Interviewer: The starting design is a nanobody against a DUF2796 domain-containing protein from Gemmatimonas.

Target: MQVPSAITLAGAISSRLAAICGTRSPLRCAPALLVAIALPVTASAQHVHGEARLIVGVEGRTGQAELRATGEDLFGFEHAARTAEERTKQTQIFTRLRTEGAKLLRFDPSLGCQVAAKNVRIDESGDHGEVVASYTINCRVAPQGKPLRFGISSAFPGIDRVSVQLVSDTAQTGATISRDRGQVVP

Nanobody: QVQLQESGGGLVQAGGSLRLSCATSTHTFPPLLMAWFRQAPGKEREFVAVLDNVTDDTDYANSVKNRFTISRDNAKNTVYLQMNSLKPEDTAVYYCAASLELLFDSSGSVYYNWGQGTQVTVSS

Structure prediction before any mutation:
């Protein structure tokens, strides 16, 4: 497993700084003044402790995935990190999300798939803060018809189950994967 | 929503020091990226300093490097800008900014939430 050097990490933060030049104008980046009349909306989505959600889309030899889980399920807490131990846990989890995509989504090795992290964001729109990690998938051989397995509970022990939705150019399927047991076929 | 409140601005003589504070609040997580920007009268807002709140990596504009230091206090959810060796050209409104997103490639833009700003005036 390759580990970025300190220079590479510094270059990554500088690249993010260059990418933010488009956000220096708050008017262009924050169309926030649409006054939405908030009608009462019954929350129909239920969060089940220990359950993460995974959406996978594949077309030809490429695809994308989005893993969504609460802070409780990832870190064991849902507040801002206050102690050195809590910060260490957060750093370890975010590093794992950033660097271990192929261990989370395990395509058949013969397919030559790479699963690279694209971004991580925090979604506070619901009752619980969620970490959302996005991935790109690139394979040498198209993955349709071959099993996709998972290592999500192994990487994040607080996640007992993953609700998987997979859409490909040949299939639309879903499954609940308990403790990484089972598979989904693209 | 990230809420940001700057404080610590004021009048200071050239060569002096000042520390700006930015109280941040979220319900569940701290922001993933924290930054300071500034805007002098008649000029565009410019980058000053950034902190990656996951890796603790920092970066600075060339004009403030070695004089300004961005840091945080985990216990108070507060980000600081320590400004030393201040010059009249550092006179500006200083803005705290935060993002709930980290990009791992260089192809996108990061959305910032902004504070109200705090005035720093450096007299000669």
């Amino acid at each position: 497993m390759q580990v970025p050097s300190a220079i590479t990490l510094a270059g990554a933060i500088s690249s993010r700084l260059a990418a933010i030049c488009g956000t220096r104008s708050p008017l262009r980046c924050a169309p926030a003044l649409l006054v939405a009349i908030a009608l009462p909306v019954t929350a129909s989505a239920q969060h089940v402790h220990g359950e993460a959600r995974l959406i996978v889309g594949v077309e030809g030899r490429t695809g994308q995935a989005e893993l969504r889980a609460t802070g409780e399920d990832l870190f064991g807490f849902e507040h801002a990190a206050r102690t050195a131990e809590e910060r260490t846990k957060q750093t370890q989890i975010f590093t794992r999300l950033r660097t271990e995509g192929a261990k989370l989504l395990r395509f058949d090795p013969s397919l030559g798939c790479q699963v690279a992290a694209k971004n991580v964001r925090i979604d506070e729109s619901g009752d619980h803060g969620e970490v959302v990690a996005s991935y790109t998938i690139n394979c040498r051989v198209a993955p349709q018809g071959k099993p996709l397995r998972f290592g999500i509970s192994s990487a994040f022990p607080g996640i007992d189950r993953v609700s998987v939705q997979l859409v490909s150019d040949t299939a639309q399927t879903g499954a609940t994967i308990s403790r990484d047991r089972g598979q989904v076929v693209p | 929503q990230v809420q940001l409140q700057e404080s610590g601005g004021g009048l200071v003589q050239a060569g002096g020091s000042l520390r700006l504070s930015c109280a941040t609040s979220t319900h569940t997580f701290p922001p993933l990226l924290m930054a300071w920007f500034r805007q002098a009268p008649g000029k565009e807002r410019e980058f000053v300093a950034v902190l990656d709140n996951v890796t603790d990596d920092t970066d600075y504009a060339n004009s403030v490097k070695n004089r300004f230091t961005i840091s945080r206090d985990n216990a108070k959810n507060t980000v600081y800008l320590q400004m030393n060796s201040l010059k009249p050209e550092d006179t500006a409104v200083y803005y705290c900014a935060a993002s709930l997103e980290l990009l791992f490639d260089s192809s996108g833009s990061v959305y910032y939430n902004w504070g109200q700003g705090t005035q720093v005036t450096v007299s000669s």

How does it sit?

Designer: Every structure and binding effect here is computed, not measured. Numbering is sequential along each chain, without an antibody scheme. In CDR3, binder Leu100, Leu102 and Phe104 pair their backbones with a target strand at Ile122, Val120 and Lys118. In CDR1, binder Phe29 nestles among target Gly71, Phe75, Ile122, Gly129 and Val131. Binder Leu32 and Val54 lean on target Phe94, in a helix.

Interviewer: What do T28R and F104P do to the nanobody?

Designer: The variant ranks worse than the start and is dropped. Arg28 reaches target Glu78 and His128, but Pro104 loses most of the phenylalanine's contacts, including the backbone hydrogen bond with target Lys118. Proline has no amide hydrogen, so broken strand pairing is a plausible cause.

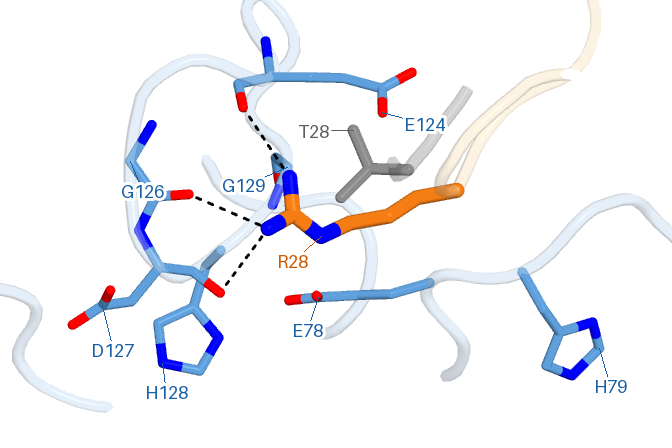
T28R near target Glu78, Glu124 and His128, with the old side chain gray, the new one orange and target residues blue. Here and below, any dashes link polar atoms that lie close in one sampled model; some don't hold up in repeat predictions, and the text doesn't count them.

Interviewer: What about P30N, L32I and D59E?

Designer: It is a far poorer predicted binder. Pro30 touched target Ala80, and Leu32 lay against target Phe94, Val120 and Ile122, while Asp59 was peripheral. The variant cannot be placed reliably, so no new contacts explain the drop.

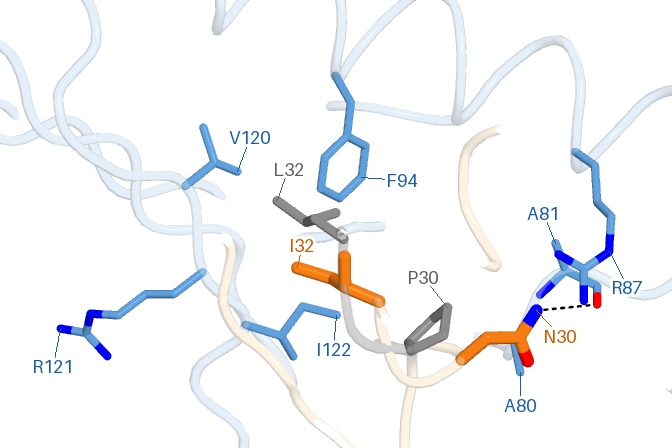
L32I and P30N, with target Ala80, Phe94, Val120 and Ile122.

Interviewer: And F29Y, L32A and L33P?

Designer: These rank far worse, again without a dependable pose. Tyrosine may crowd the largely nonpolar pocket around binder Phe29, alanine shortens a hydrophobic contact, and proline could distort CDR1. Their effects can't be separated.

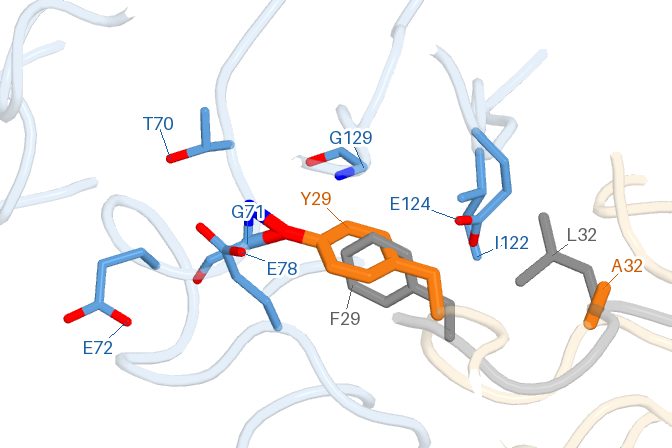
F29Y and L32A, with target Gly71, Ile122 and Gly129.

Interviewer: How do L102H, L103R and D105N fare?

Designer: They are predicted to weaken binding greatly, and the placement is uncertain. The original residues ran alongside the target strand from Lys118 to Val120. Adding positive charge and removing an acid near target Lys118 may be unfavorable.

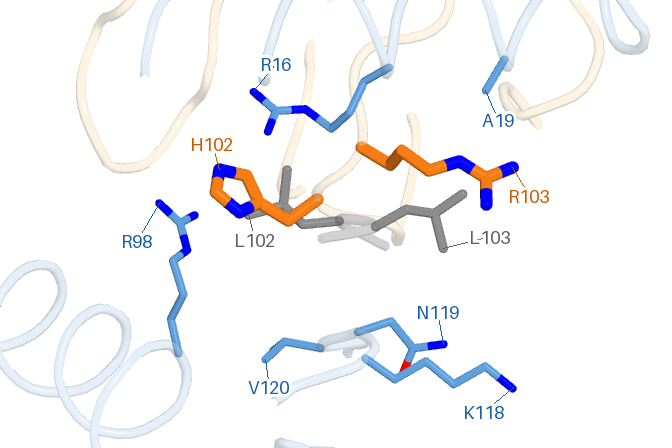
L102H and L103R laid onto the earlier design's pose, with target Lys118, Asn119 and Val120.

Interviewer: What happens with T28S and D57E?

Designer: The ranking hardly moves, so the start remains the best design so far. Ser28 keeps the backbone bonds to target Ala80 and Glu124 but loses threonine's side-chain contacts, while Glu57 gains a hydrogen bond to target Ser5.

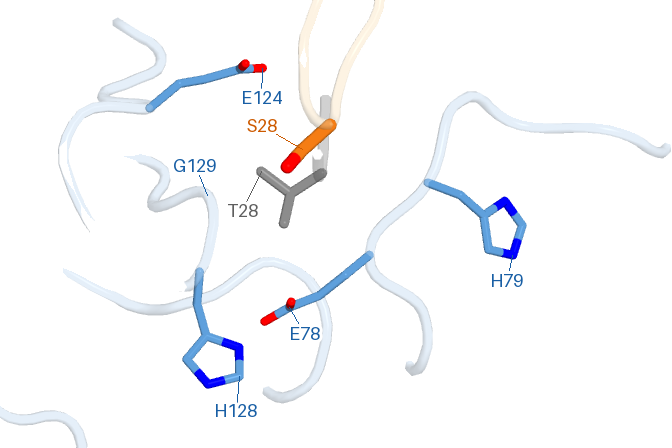
T28S, with target Glu78, Glu124 and Gly129.

Interviewer: And P30Q with E101D?

Designer: The modelled interface deteriorates sharply, leaving no trustworthy pose. Glu101 hydrogen-bonded to target Asn119 and rested against target Arg121. The shorter aspartate may not reach, or losing proline may loosen CDR1.

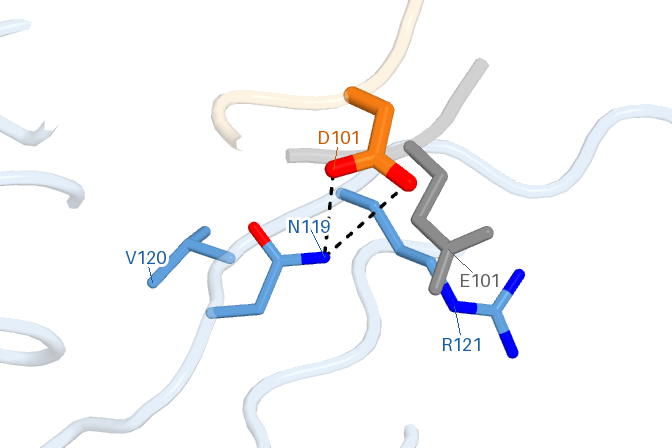
E101D, with target Asn119, Val120 and Arg121.

Interviewer: What about L102F and F104V?

Designer: This is a better predicted binder, and both edits carry forward. Phe102 keeps its backbone bond with target Val120 and adds contact with target Arg98, whose flat, charged group suits an aromatic ring. Val104 covers less than phenylalanine did but, unlike proline, preserves the backbone bond with target Lys118.

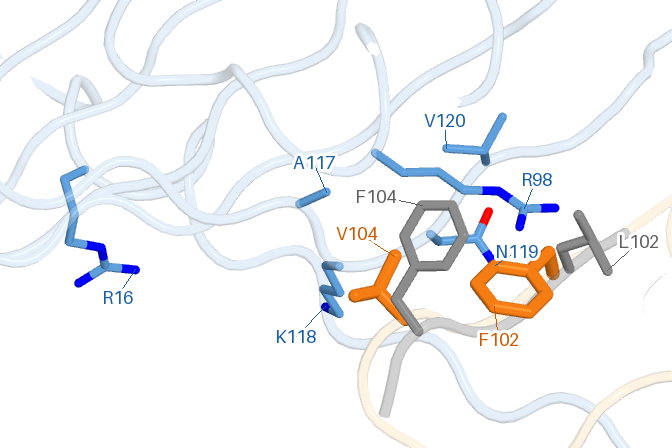
F104V and L102F, with target Arg98, Lys118 and Val120.

Interviewer: On that background, what do F102Y, S109G and V110T do?

Designer: They are expected to hurt and aren't kept. Tyr102 makes the same contacts as phenylalanine, Gly109 gives up target Ala6, and position 110 stays marginal. Binder Lys76 also loses its hydrogen bond to target Thr91 as the pose shifts, but no single cause is clear.

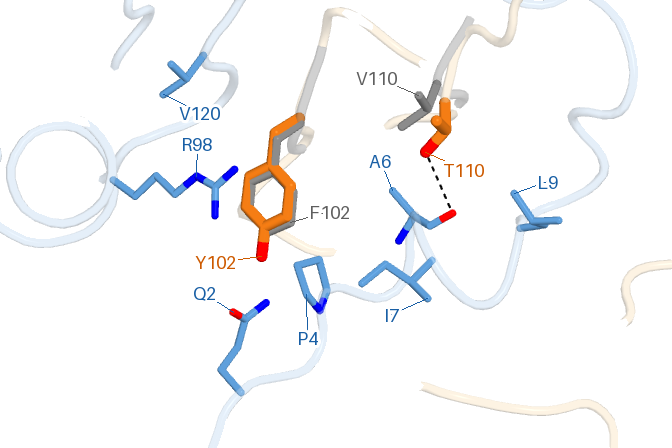
F102Y and V110T, with the old binder laid onto the new pose beside target Leu9, Arg98 and Val120.

Interviewer: And L103D, S106N and S109G?

Designer: The modelled interface improves, making this the best design so far. The contacts explain little: Asp103 only grazes target Lys118 and Asn119, Asn106 brushes target Thr8 and Leu9, and Gly109 again loses target Ala6. An acid near that lysine may be electrostatically favorable.

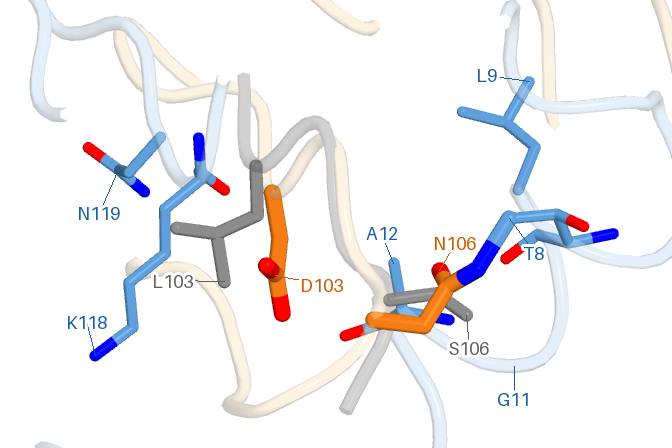
S106N and L103D, with the old binder laid onto the new pose beside target Thr8, Leu9, Lys118 and Asn119.

Interviewer: How about T28M, T58M and D59W?

Designer: Predicted binding is about the same, so none is retained. Met28 settles against target Glu78, His128 and Gly129, Trp59 moves from target Ala10 to Gln2 and Pro4, and Met58 finds no steady partner. Added contact need not bring a gain.

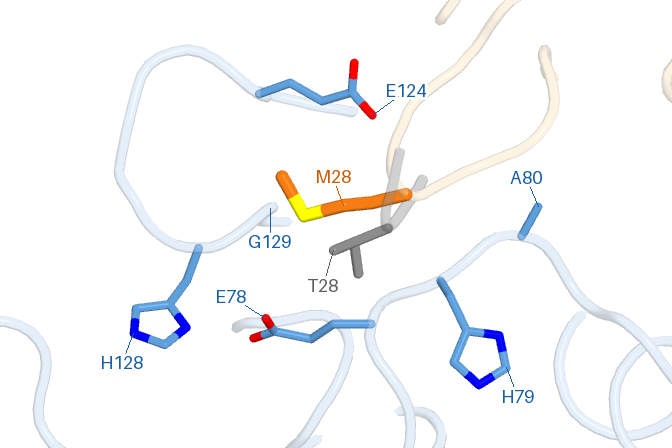
T28M, with target Glu78, His128 and Gly129.

Interviewer: What does V110F do alone?

Designer: It ranks about level and is set aside. Contacts rearrange elsewhere, but neither side chain engages the target steadily.

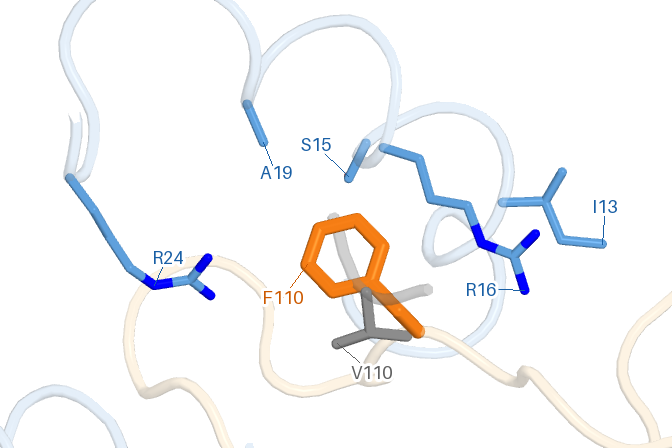
V110F, with target Ile13, Arg16 and Ala19.

Interviewer: And E101Q, D103F and G108N?

Designer: That variant ranks far worse. Gln101 loses the hydrogen bond to target Asn119, although Phe103 now touches that residue, and Asn108 makes only glancing contact. Binder Asp105 loses its backbone pairing with target Lys118. Removing acids beside a strand bearing lysine and arginine probably contributes.

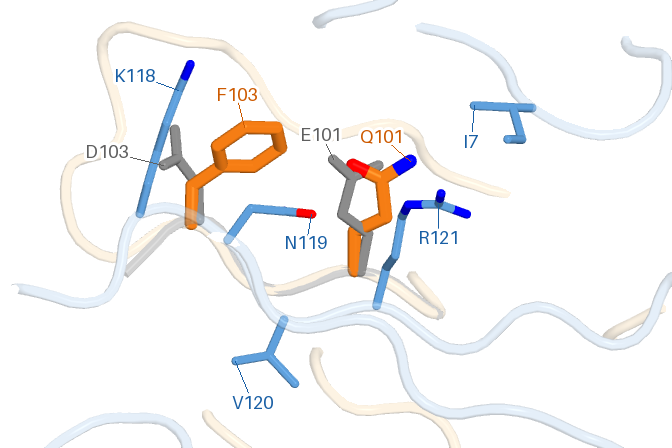
E101Q and D103F, with the old binder laid onto the new pose beside target Lys118, Asn119 and Arg121.

Interviewer: What comes of H27L, V54T and T58R?

Designer: A poorer predicted binder. Leu27 meets target Glu124, and Arg58 skims target Leu9. Thr54 stays on target Phe94 but swaps valine's packing against target Thr91 and Arg98 for hydrogen bonds. This spot may prefer a nonpolar group, though the edit isn't isolated.

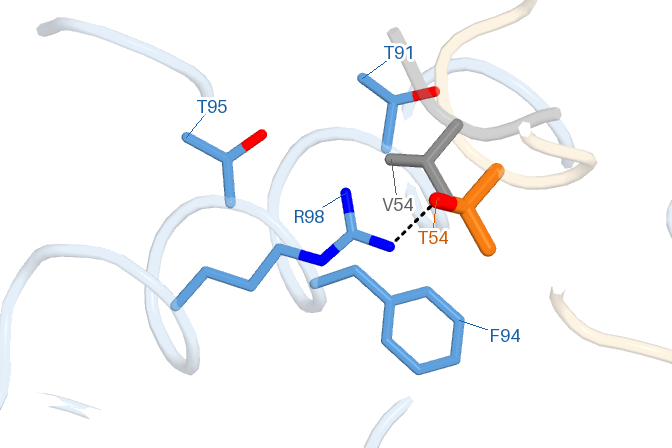
V54T, with target Thr91, Phe94 and Arg98.

Interviewer: What does T28R do alone?

Designer: It is predicted to strengthen binding, and it is kept. Thr28 had become only loosely engaged. Arginine forms a salt bridge with target Glu124, hydrogen-bonds to the backbone of target Asp127 and lies along target Glu78, His128 and Gly129. A long, positive side chain appears to suit these acidic loops. That points to F104P in the earlier pairing, although the background differed.

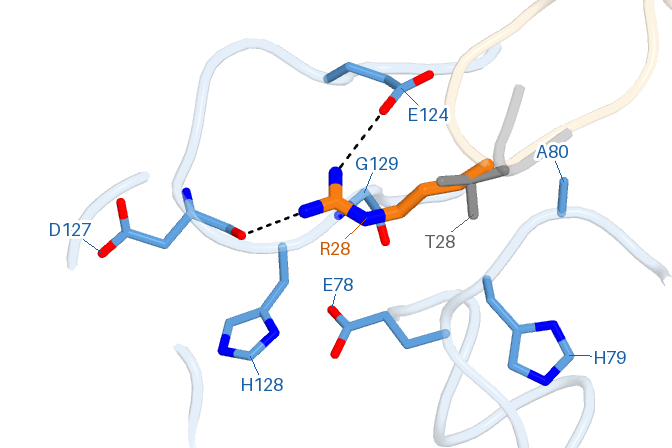
T28R, with target Glu78, Glu124 and Asp127.

Interviewer: How do F102E and G108W fare?

Designer: They are expected to hurt badly. Glu102 keeps the backbone bonds and even forms a salt bridge with target Arg98, while Trp108 scarcely meets the target. The charge pair may not replace an aromatic ring, or the loop may need glycine at 108.

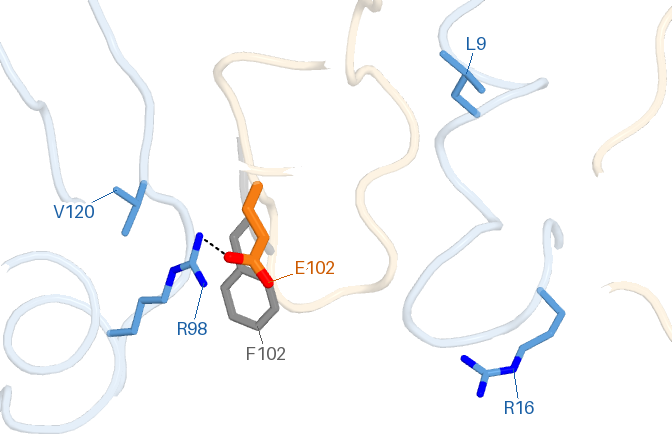
F102E, with target Arg98 and Val120.

Interviewer: And E101S, V104L and G108L?

Designer: The modelled interface deteriorates greatly. Ser101 still hydrogen-bonds to target Asn119 but no longer lies against target Arg121. Leu104 matches valine's contacts, and Leu108 has no lasting ones. Losing the glutamate or the flexible glycine could be responsible.

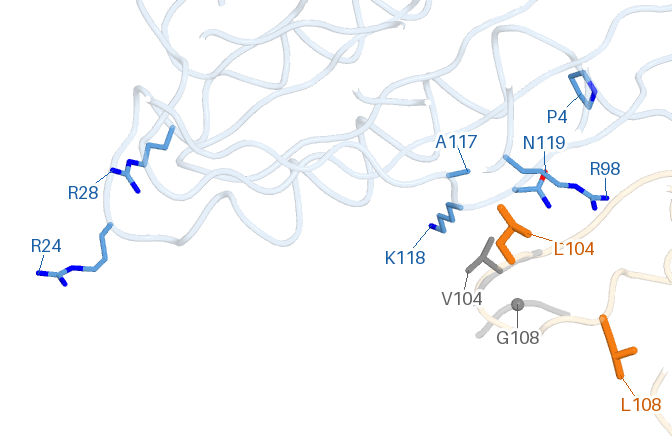
V104L and G108L, with target Ala117, Lys118 and Asn119.

Interviewer: What about D57S, F102W and S107P?

Designer: The variant ranks better and becomes the best design so far. Trp102 keeps the backbone bonds and spreads from target Arg98 onto Ala117, Asn119 and Val120. Salt bridges appear from binder Arg28 to target Glu78 and from binder Asp103 to target Lys118. The larger ring is a likely contributor, though Ser57 and Pro107, which lack steady contacts, could act through loop shape.

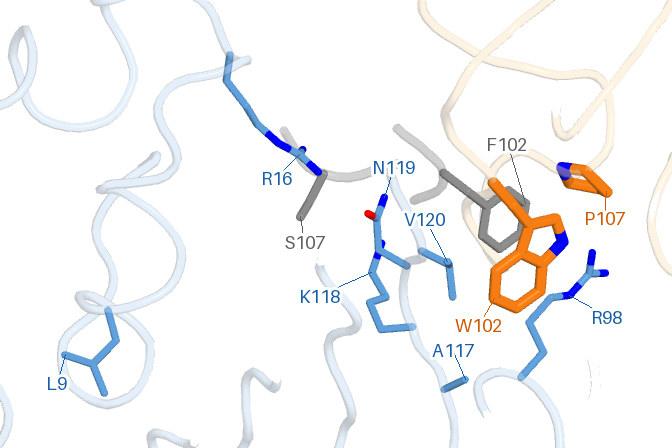
F102W and S107P, with target Arg98, Ala117, Asn119 and Val120.

Interviewer: And R28K?

Designer: Predicted binding is essentially unchanged, so arginine stays. Lys28 loses the salt bridges to target Glu78 and Glu124, making a backbone hydrogen bond to target Gln90 instead. Those bridges therefore seem dispensable in this background.

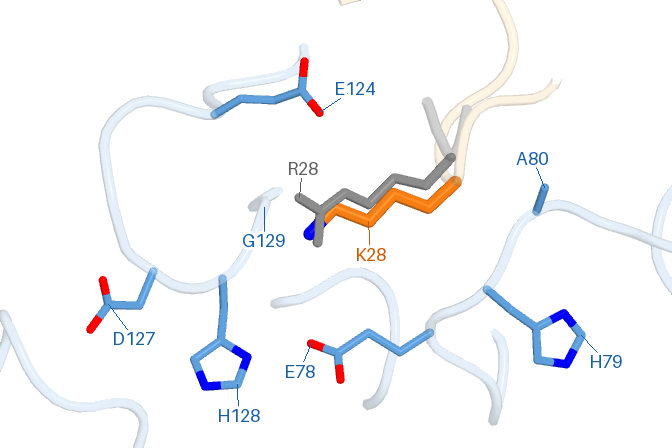
R28K, with target Glu78, Glu124 and Asp127.

Interviewer: Which design is best overall?

Designer: The one carrying T28R, D57S, L102W, L103D, F104V, S106N, S107P and S109G. It ranks far better than the start, with a confidently modelled interface.

Its sequence: QVQLQESGGGLVQAGGSLRLSCATSTHRFPPLLMAWFRQAPGKEREFVAVLDNVTDSTDYANSVKNRFTISRDNAKNTVYLQMNSLKPEDTAVYYCAASLEWDVDNPGGVYYNWGQGTQVTVSS

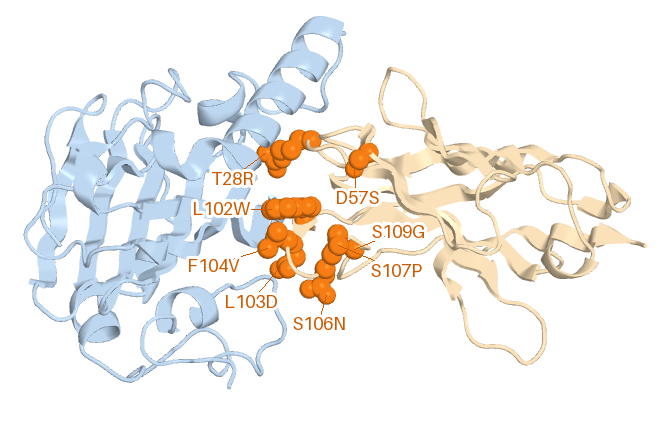
The final complex, with the target pale blue, the binder pale orange and side chains that differ from the start as orange spheres.

Interviewer: What does this target want from a binder?

Designer: The predictions favor a CDR3 that pairs with the target strand from Lys118 to Ile122 through binder positions 100, 102 and 104. They favor an aromatic at 102 against target Arg98, with tryptophan in the best design, although the tyrosine variant ranks worse. Valine suffices at 104. Acids at 101, 103 and 105 complement target Arg121 and Lys118.

Elsewhere, they favor keeping binder Phe29 in its pocket and nonpolar residues at 32 and 54 on target Phe94. Arginine suits position 28 beside the acidic loops, and lysine ranks similarly.

They disfavor variants with proline at 104, histidine or glutamate at 102, or replacements of binder Glu101, Gly108, Phe29, Pro30 or Leu32. Those warnings all rest on combined edits, and only T28R shows a predicted gain on its own.